Scientist: The target is a suppressor of fused domain protein from Gammaproteobacteria.
Target sequence: MKEAATRYLEHLDKIFKVEPSYFKHSKEEEFPPFHSFTYKDIPEKGMVIGFTSGVSFVDQPGGENIRPELMICVDTEDDLWVLALADIGYQHRGEFSFKAGDTINFNAQISEESEMTSFFVWHQNLISEDHEVVCLPDWHIRLLQLFPIHDDERLLIHEHGPEWLFEFVDDPCDVRRDSVAHKFTT
Starting minibinder: MRKVTIEVEMSDEEYEKYKAAIRWVPFLYEFYLTRKDIDEKEVTLRFKSVEEFEEFRKELIKAIKEELKQ

Modelled complex:
């Protein structure tokens, strides 16, 4: 477990070449541990990237050998988005296996600058695909990205399938953007 | 794991409006207590009204943002 967390962080270090801010969310004696990593001003100044470390450390409900860790990228300096990522991962690890196409009704305001209260789980779009899987001795980690969305967008993903969202959204990292759901009214 | 419990009386309509905050605030408070190295295993946060709960939530978020600036 300690070796897995170290190898995962080393993998991210090779990609970003800087050290993240590192937060422990699990208690000292809790096993397996749960942390989040925050990279500031990446990919650009004023942006934040977050990762979970611990979702993959528990057995998945279906016994899957490829296990998720969650990531987020937002065009804001507000670290509360990474705390929301951590909450989602920590509360639900082992209850279900996160998959591309899932939606999450977080249903709470995360940041005063945004009305978004939901997330869409999809294929990561930030790093090279050859870095998206971390190979460990006993399992593999696949990175999945959470995209902040408005709740009316979450409902439309269920109605129309996952790919329509990205047809209408110019910047999926923009947490201040208006909902695109209104483009179908009238 | 630390246990944080919220106790506040509200109407059904108020509950629907605030139920997500009721879930989110314990996570934020656990984060805050861990960050401040406060070793309380069980905490019950009791509020006389929804307004008192909402004031606490806003102050908690402000305090967390101060910690994250460090």
């Amino acid at each position: 477990m300690k070796e897995a967390a170290t190898r995962y962080l080393e993998h991210l270090d090779k990609i970003f070449k800087v050290e993240p801010s590192y937060f422990k969310h699990s208690k000292e004696e809790e096993f397996p541990p749960f942390h989040s990593f925050t990279y500031k001003d990446i990919p650009e100044k004023g942006m934040v990237i977050g990762f979970t470390s611990g979702v993959s450390f528990v057995d998945q409900p279906g016994g899957e050998n490829i296990r998720p860790e969650l990531m987020i990228c937002v065009d804001t300096e507000d670290d509360l988005w990474v705390l929301a990522l951590a909450d989602i991962g920590y509360q639900h690890r082992g209850e279900f296996s996160f998959k591309a196409g899932d939606t999450i009704n977080f249903n709470a305001q995360i940041s005063e600058e945004s009305e978004m209260t939901s997330f869409f789980v999809w294929h990561q779009n930030l790093i090279s695909e050859d870095h998206e899987v971390v190979c460990l001795p006993d399992w593999h980690i696949r990175l999945l990205q959470l995209f902040p969305i408005h709740d009316d967008e979450r409902l439309l993903i269920h109605e129309h399938g996952p790919e329509w969202l990205f047809e209408f959204v110019d910047d999926p990292c923009d947490v201040r953007r208006d909902s695109v759901a209104h483009k179908f009214t009238t | 794991m630390r246990k944080v419990t919220i106790e506040v009386e509200m109407s059904d309509e108020e509950y629907e409006k605030y139920k997500a905050a009721i879930r989110w605030v314990p996570f934020l408070y656990e984060f805050y207590l861990t960050r401040k190295d406060i070793d309380e295993k069980e905490v019950t946060l009791r509020f006389k009204s929804v307004e008192e709960f909402e004031e606490f939530r806003k102050e908690l978020i402000k305090a967390i943002k101060e910690e994250l600036k460090q």

Colleague: All structures and binding effects here are computed estimates that would need experimental confirmation.

Scientist: Does the R23E, F27M variant gain or lose affinity compared with the starting design?

Colleague: Neither; predicted affinity is conserved. In the binder's first helix, Arg23 gives up a salt bridge to target Asp87 and a hydrogen bond to the Phe106 backbone. Binder Phe27 rests against target Leu83, Ala86 and Asp87, whereas methionine only grazes Asp87. The contacts don't explain this tolerance, and the starting design remains the running best.

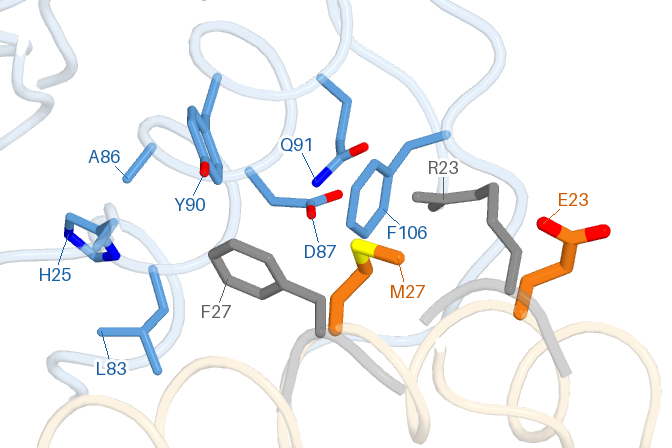
R23E and F27M, with old side chains gray, new ones orange and target residues, including Leu83, Asp87 and Phe106, blue. Each close-up shows one of several predicted models, with close polar atoms joined by dashes; the text counts only contacts that most of the models share.

Scientist: Is the K65F variant a stronger or weaker binder than the running best?

Colleague: Weaker, by prediction, with no reliable pose. Lys65, in the binder's second helix, pairs with target Asp78 and lies against Leu80. Phenylalanine cannot form that salt bridge, which may explain the decline.

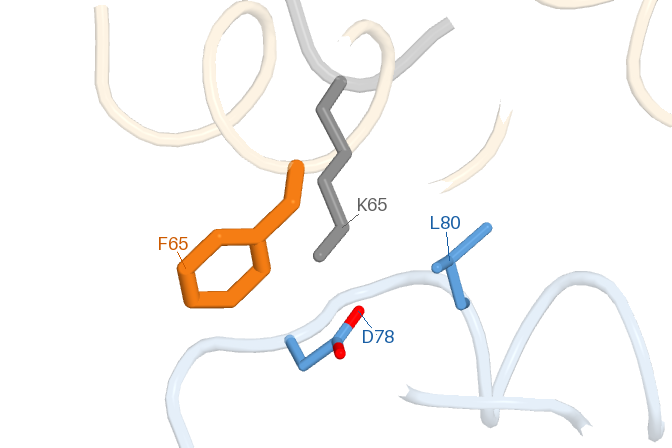
K65F beside target Asp78 and Leu80.

Scientist: Is binding lost with K19L and F27A?

Colleague: Yes, predicted binding declines, and the pose is uncertain. Binder Lys19 only brushes target Asn107, while alanine at 27 removes a ring covering part of a target helix. That lost bulk is the likelier cause, though the swaps come together.

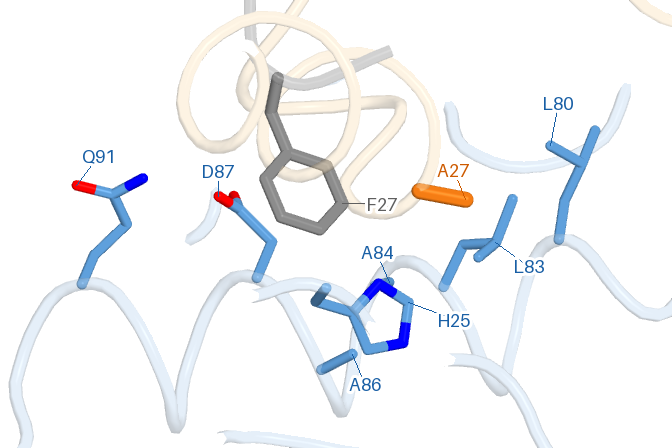
F27A laid onto the earlier pose, near target Leu83, Ala86 and Asp87.

Scientist: Do R2I and R35Q hurt or help?

Colleague: They help greatly in the predictions, giving a new running best. Binder Ile2, in a loop, packs against target Lys27, which arginine scarcely reached. At binder position 35, glutamine trades packing on target Phe23 for a hydrogen bond to the Lys24 backbone. Binder Thr34 and Asp37 also engage that lysine, and binder Met1 gains a backbone hydrogen bond with target Glu30. Removing two positive charges near target lysines may ease repulsion, but neither swap can be credited alone.

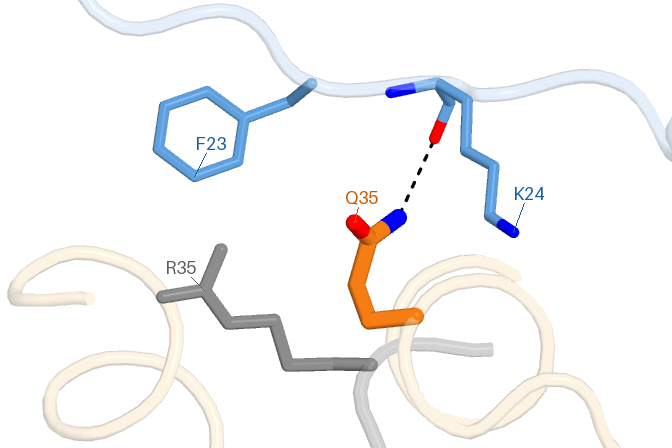
R35Q beside target Phe23 and Lys24.

Scientist: Does the A20G variant gain or lose affinity?

Colleague: It gains predicted affinity and becomes the running best. In the binder's first helix, Ala20 packs against target Ala108, while glycine only skims Asn107 and Ala108. Binder Ile61 now meets target Leu80. Perhaps dropping the methyl group lets the binder settle more comfortably.

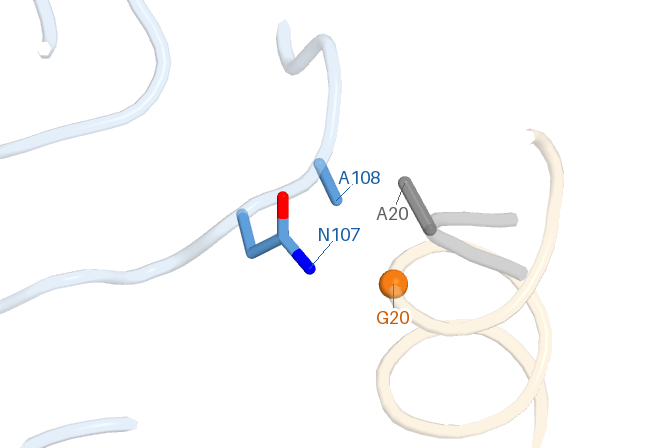
A20G beside target Asn107 and Ala108.

Scientist: Is the G20D, R23E variant stronger or weaker?

Colleague: Much weaker, as modelled. Binder Asp20 presses against target Asn107 and Ala108, and Glu23 loses arginine's links to target Asp87 and Phe106. Since R23E was tolerated earlier, crowding or charge at 20 is a plausible cause, although both new acids may contribute.

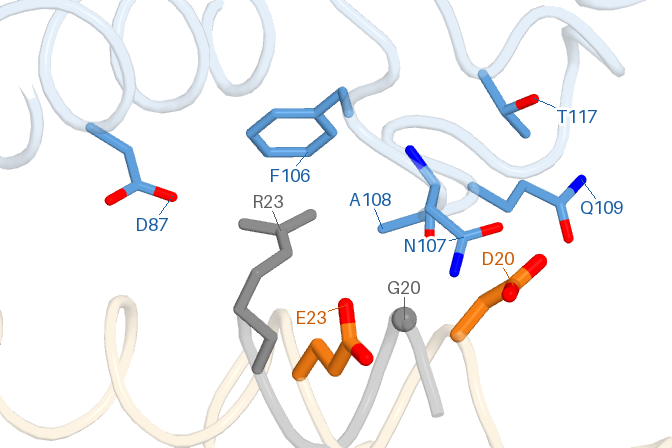
G20D and R23E near target Asp87, Phe106, Asn107 and Ala108.

Scientist: Is binding lost with P26A?

Colleague: No, predicted binding improves, so this is the new running best. Neither residue holds a steady contact with the target, but binder Leu28 gains packing on target Leu83 as Ile61 loses Leu80. Proline disrupts helical hydrogen bonding, so alanine probably steadies the binder's first helix.

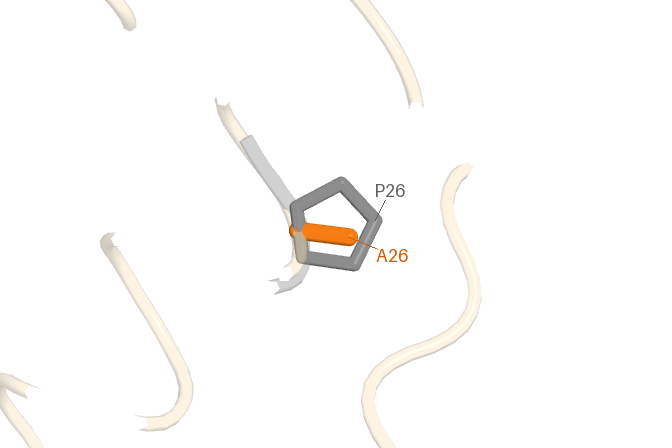
P26A, with no target residue close enough to draw.

Scientist: Does D39S hurt or help?

Colleague: Neither, by prediction. Aspartate and serine alike only brush target Lys27 from the binder's loop, so this charge seems dispensable.

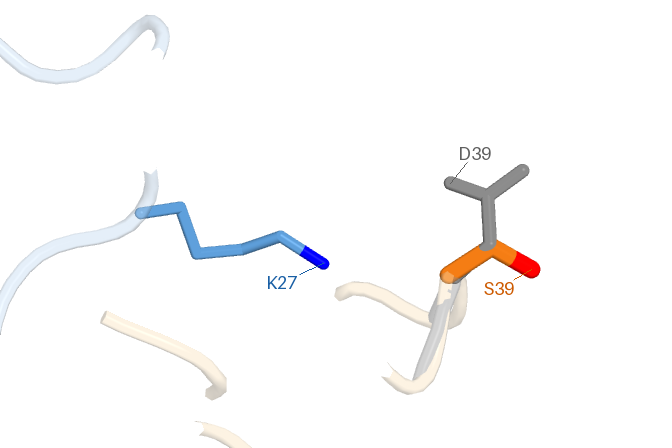
D39S near target Lys27.

Scientist: Does the F31P, L68V variant gain or lose affinity?

Colleague: It loses a great deal of predicted affinity and has no dependable pose. Binder Phe31 covers target Phe23, His25 and Leu83, while binder Leu68 meets Phe23, Asp79 and Leu83. Both swaps shrink side chains on this shared patch, and proline may also distort the first helix. Their effects can't be separated.

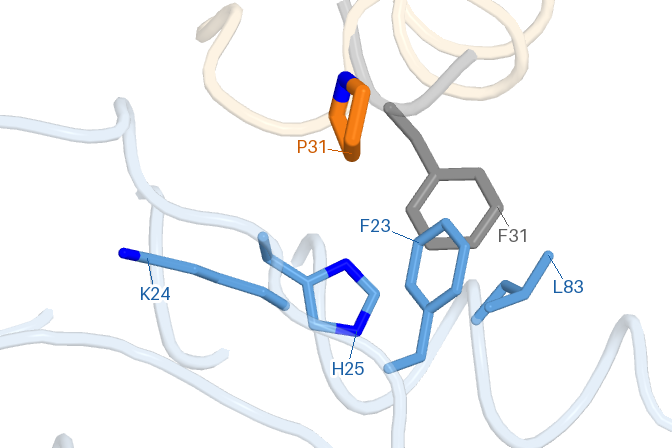
F31P near target Phe23, His25 and Leu83.

Scientist: Is the Q35M, I64V variant stronger or weaker?

Colleague: Neither; it is predicted to be on par with the running best. Binder Met35 cannot keep glutamine's hydrogen bond to target Lys24, and binder position 64 only grazes target Leu80 and Leu83 either way. The binder's Asp37 salt bridge and Leu28 packing also disappear, so these contacts appear nonessential.

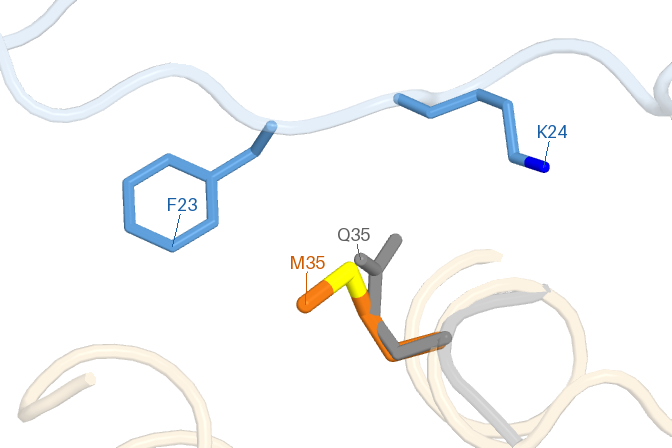
Q35M beside target Phe23 and Lys24.

Scientist: Is binding lost with F31Y and I61Q?

Colleague: Yes, modelled binding declines. Binder Tyr31 keeps the contacts with target Phe23, His25 and Leu83, and Gln61, in the second helix, sits closer against target Leu80. However, binder Thr34 loses target His25, and binder Asp37 loses target Lys24. Both swaps bring polar groups to greasy surfaces, which may be costly, but neither is isolated.

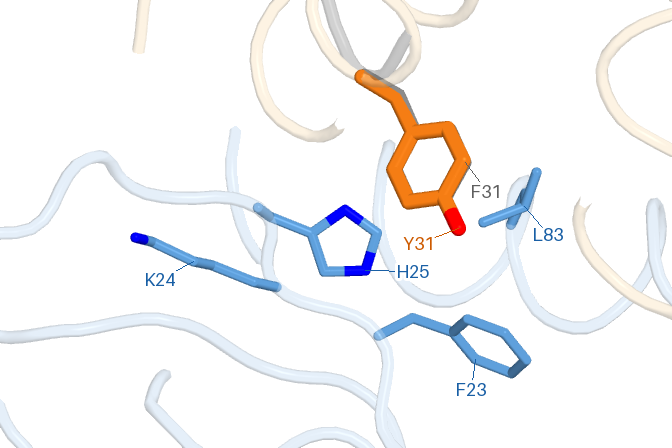
F31Y beside target Phe23, His25 and Leu83.

Scientist: Do E30R and I64V hurt or help?

Colleague: Neither, in the predictions. Binder Glu30 just reaches target Gln91, and arginine only skims Tyr90 and Gln91. Binder Val64 stays marginal to target Leu80 and Leu83, and binder Leu28 again loses its packing. Both swapped positions look peripheral.

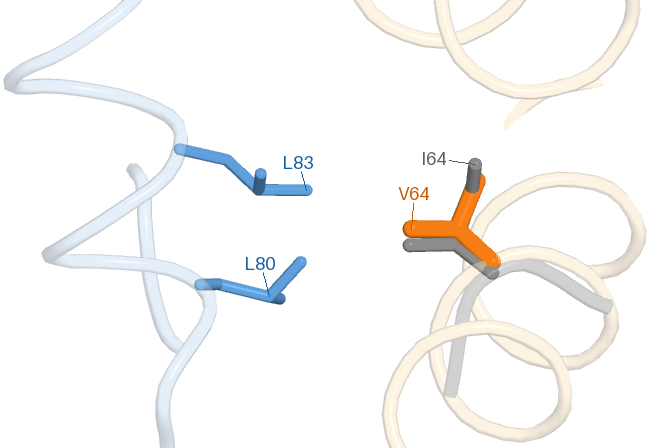
I64V near target Leu80 and Leu83.

Scientist: Does the F27I variant gain or lose affinity?

Colleague: It loses predicted affinity. Binder Ile27 packs against target Asp87 and Phe106, leaving Leu83 and Ala86. Binder Met1, Trp24 and Phe31 find new contacts, but Arg23 loses its salt bridge and Met1 its hydrogen bond to target Glu30. Since flexible methionine was tolerated alongside R23E, isoleucine's branched shape may be the problem.

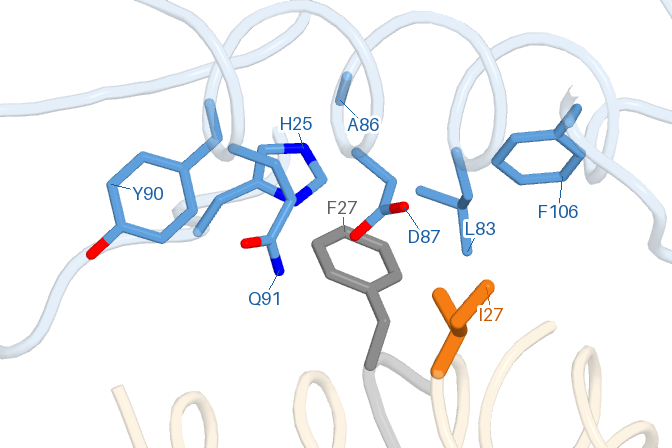
F27I among target Leu83, Ala86, Asp87 and Phe106.

Scientist: Is the E67L variant stronger or weaker?

Colleague: About on par, as computed. From the binder's second helix, either side chain hardly reaches target Phe23, so leucine probably has little to bury.

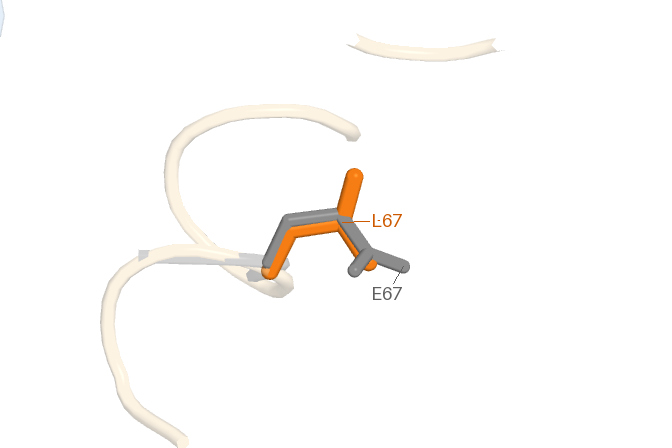
E67L, with no target residue close enough to draw.

Scientist: Is binding lost with K19Q and E40D?

Colleague: No, it is predicted to be preserved. Binder position 19 still only brushes target Asn107. In the binder's loop, Asp40 loses the backbone hydrogen bond that Glu40 makes with target Lys27, apparently at little cost.

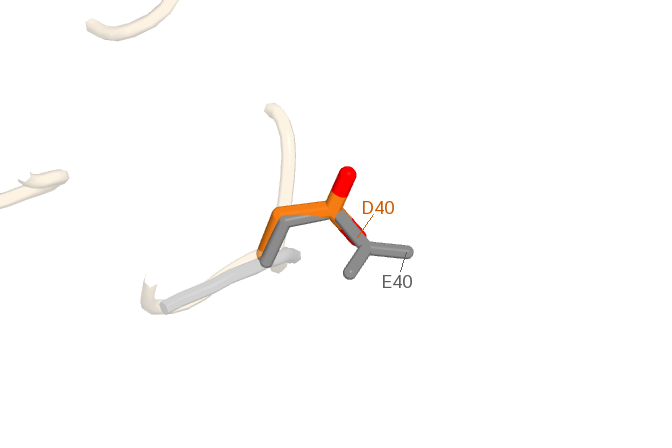
E40D, with no target residue close enough to draw.

Scientist: Does E40L hurt or help?

Colleague: Neither, by prediction. The same bond to target Lys27 goes, along with the negative charge, suggesting the binder needs neither here.

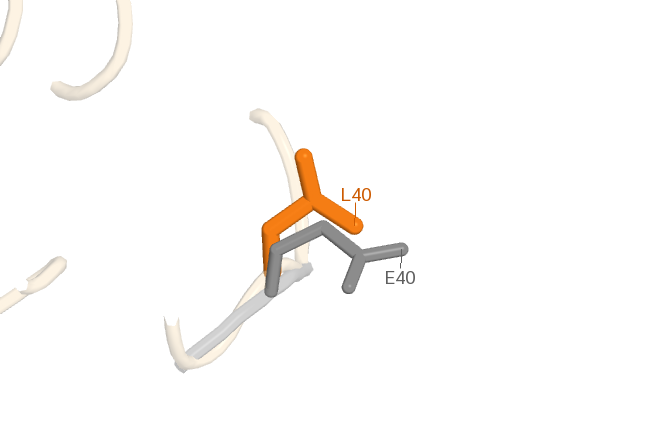
E40L, with no target residue close enough to draw.

Scientist: Does the R23Q variant gain or lose affinity?

Colleague: Neither; computed affinity is conserved. Binder Gln23 keeps none of arginine's contacts with target Asp87 and Phe106. Those interactions may do little more than repay the cost of pulling charged groups out of water.

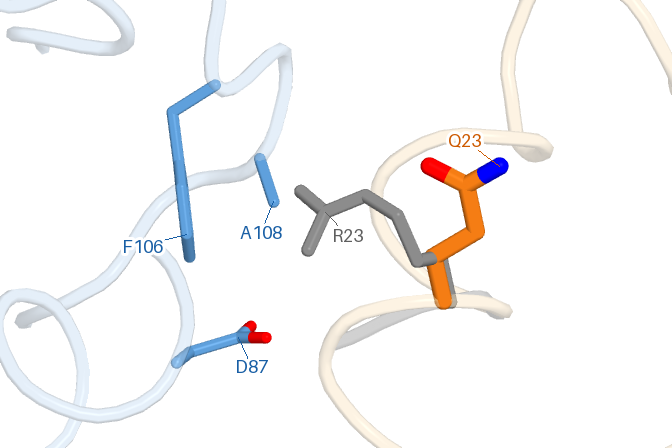
R23Q near target Asp87, Phe106 and Ala108.

Scientist: Is the L68M variant stronger or weaker?

Colleague: Neither; it is predicted to match the running best. Binder Met68 preserves the packing on target Phe23, Asp79 and Leu83, and binder Ile61 regains target Leu80. Another long hydrophobic side chain seems to serve equally well.

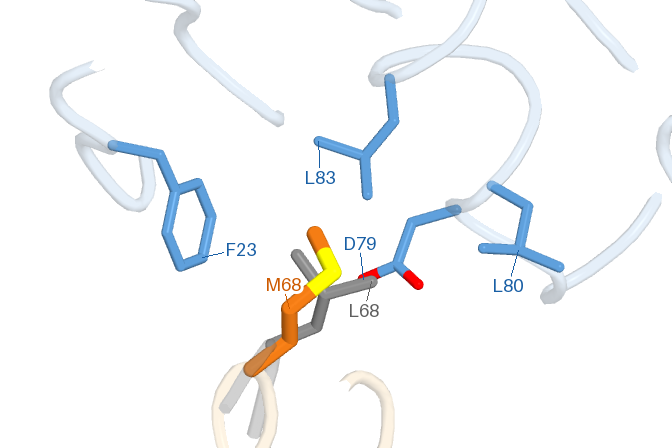
L68M among target Phe23, Asp79, Leu80 and Leu83.

Scientist: Which design is best overall?

Colleague: The one carrying R2I, R35Q, A20G and P26A. It is predicted to bind far better than the start, with a confidently modelled interface.
Final sequence: MIKVTIEVEMSDEEYEKYKGAIRWVAFLYEFYLTQKDIDEKEVTLRFKSVEEFEEFRKELIKAIKEELKQ

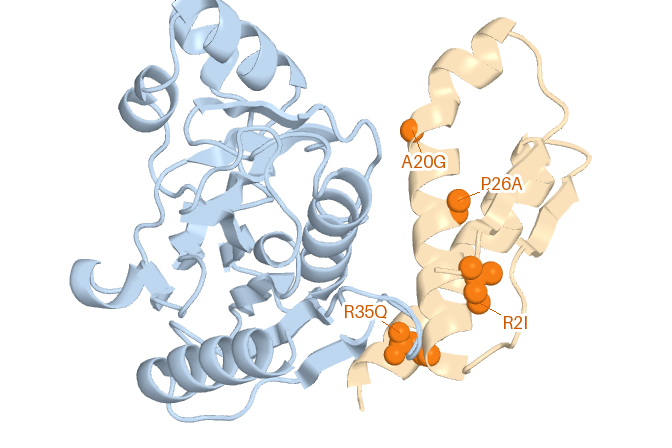
The final complex, with the target pale blue, the binder pale orange and side chains that differ from the start as orange spheres.

Scientist: What does this target want from a binder?

Colleague: The predictions favor hydrophobic coverage of target Leu83 and Phe23, supplied by binder Trp24, Phe27, Phe31 and Leu68. Trp24, never swapped, also reaches target Phe106, Ala108 and Ile110. They favor phenylalanine at binder positions 27 and 31, leucine or methionine at 68, and lysine at 65 opposite target Asp78. Glycine suits binder position 20 and alanine suits 26. Near target Lys24 and Lys27, uncharged residues at binder positions 2 and 35 are preferred, as a pair, over arginines.

They argue against isoleucine at 27 and phenylalanine at 65. Less certainly, because those swaps came in pairs, they disfavor aspartate at 20, alanine at 27, proline at 31, valine at 68 and added polarity at 31 and 61. Binder positions 23, 39, 40 and 67 tolerate change, even where a salt bridge or hydrogen bond is lost.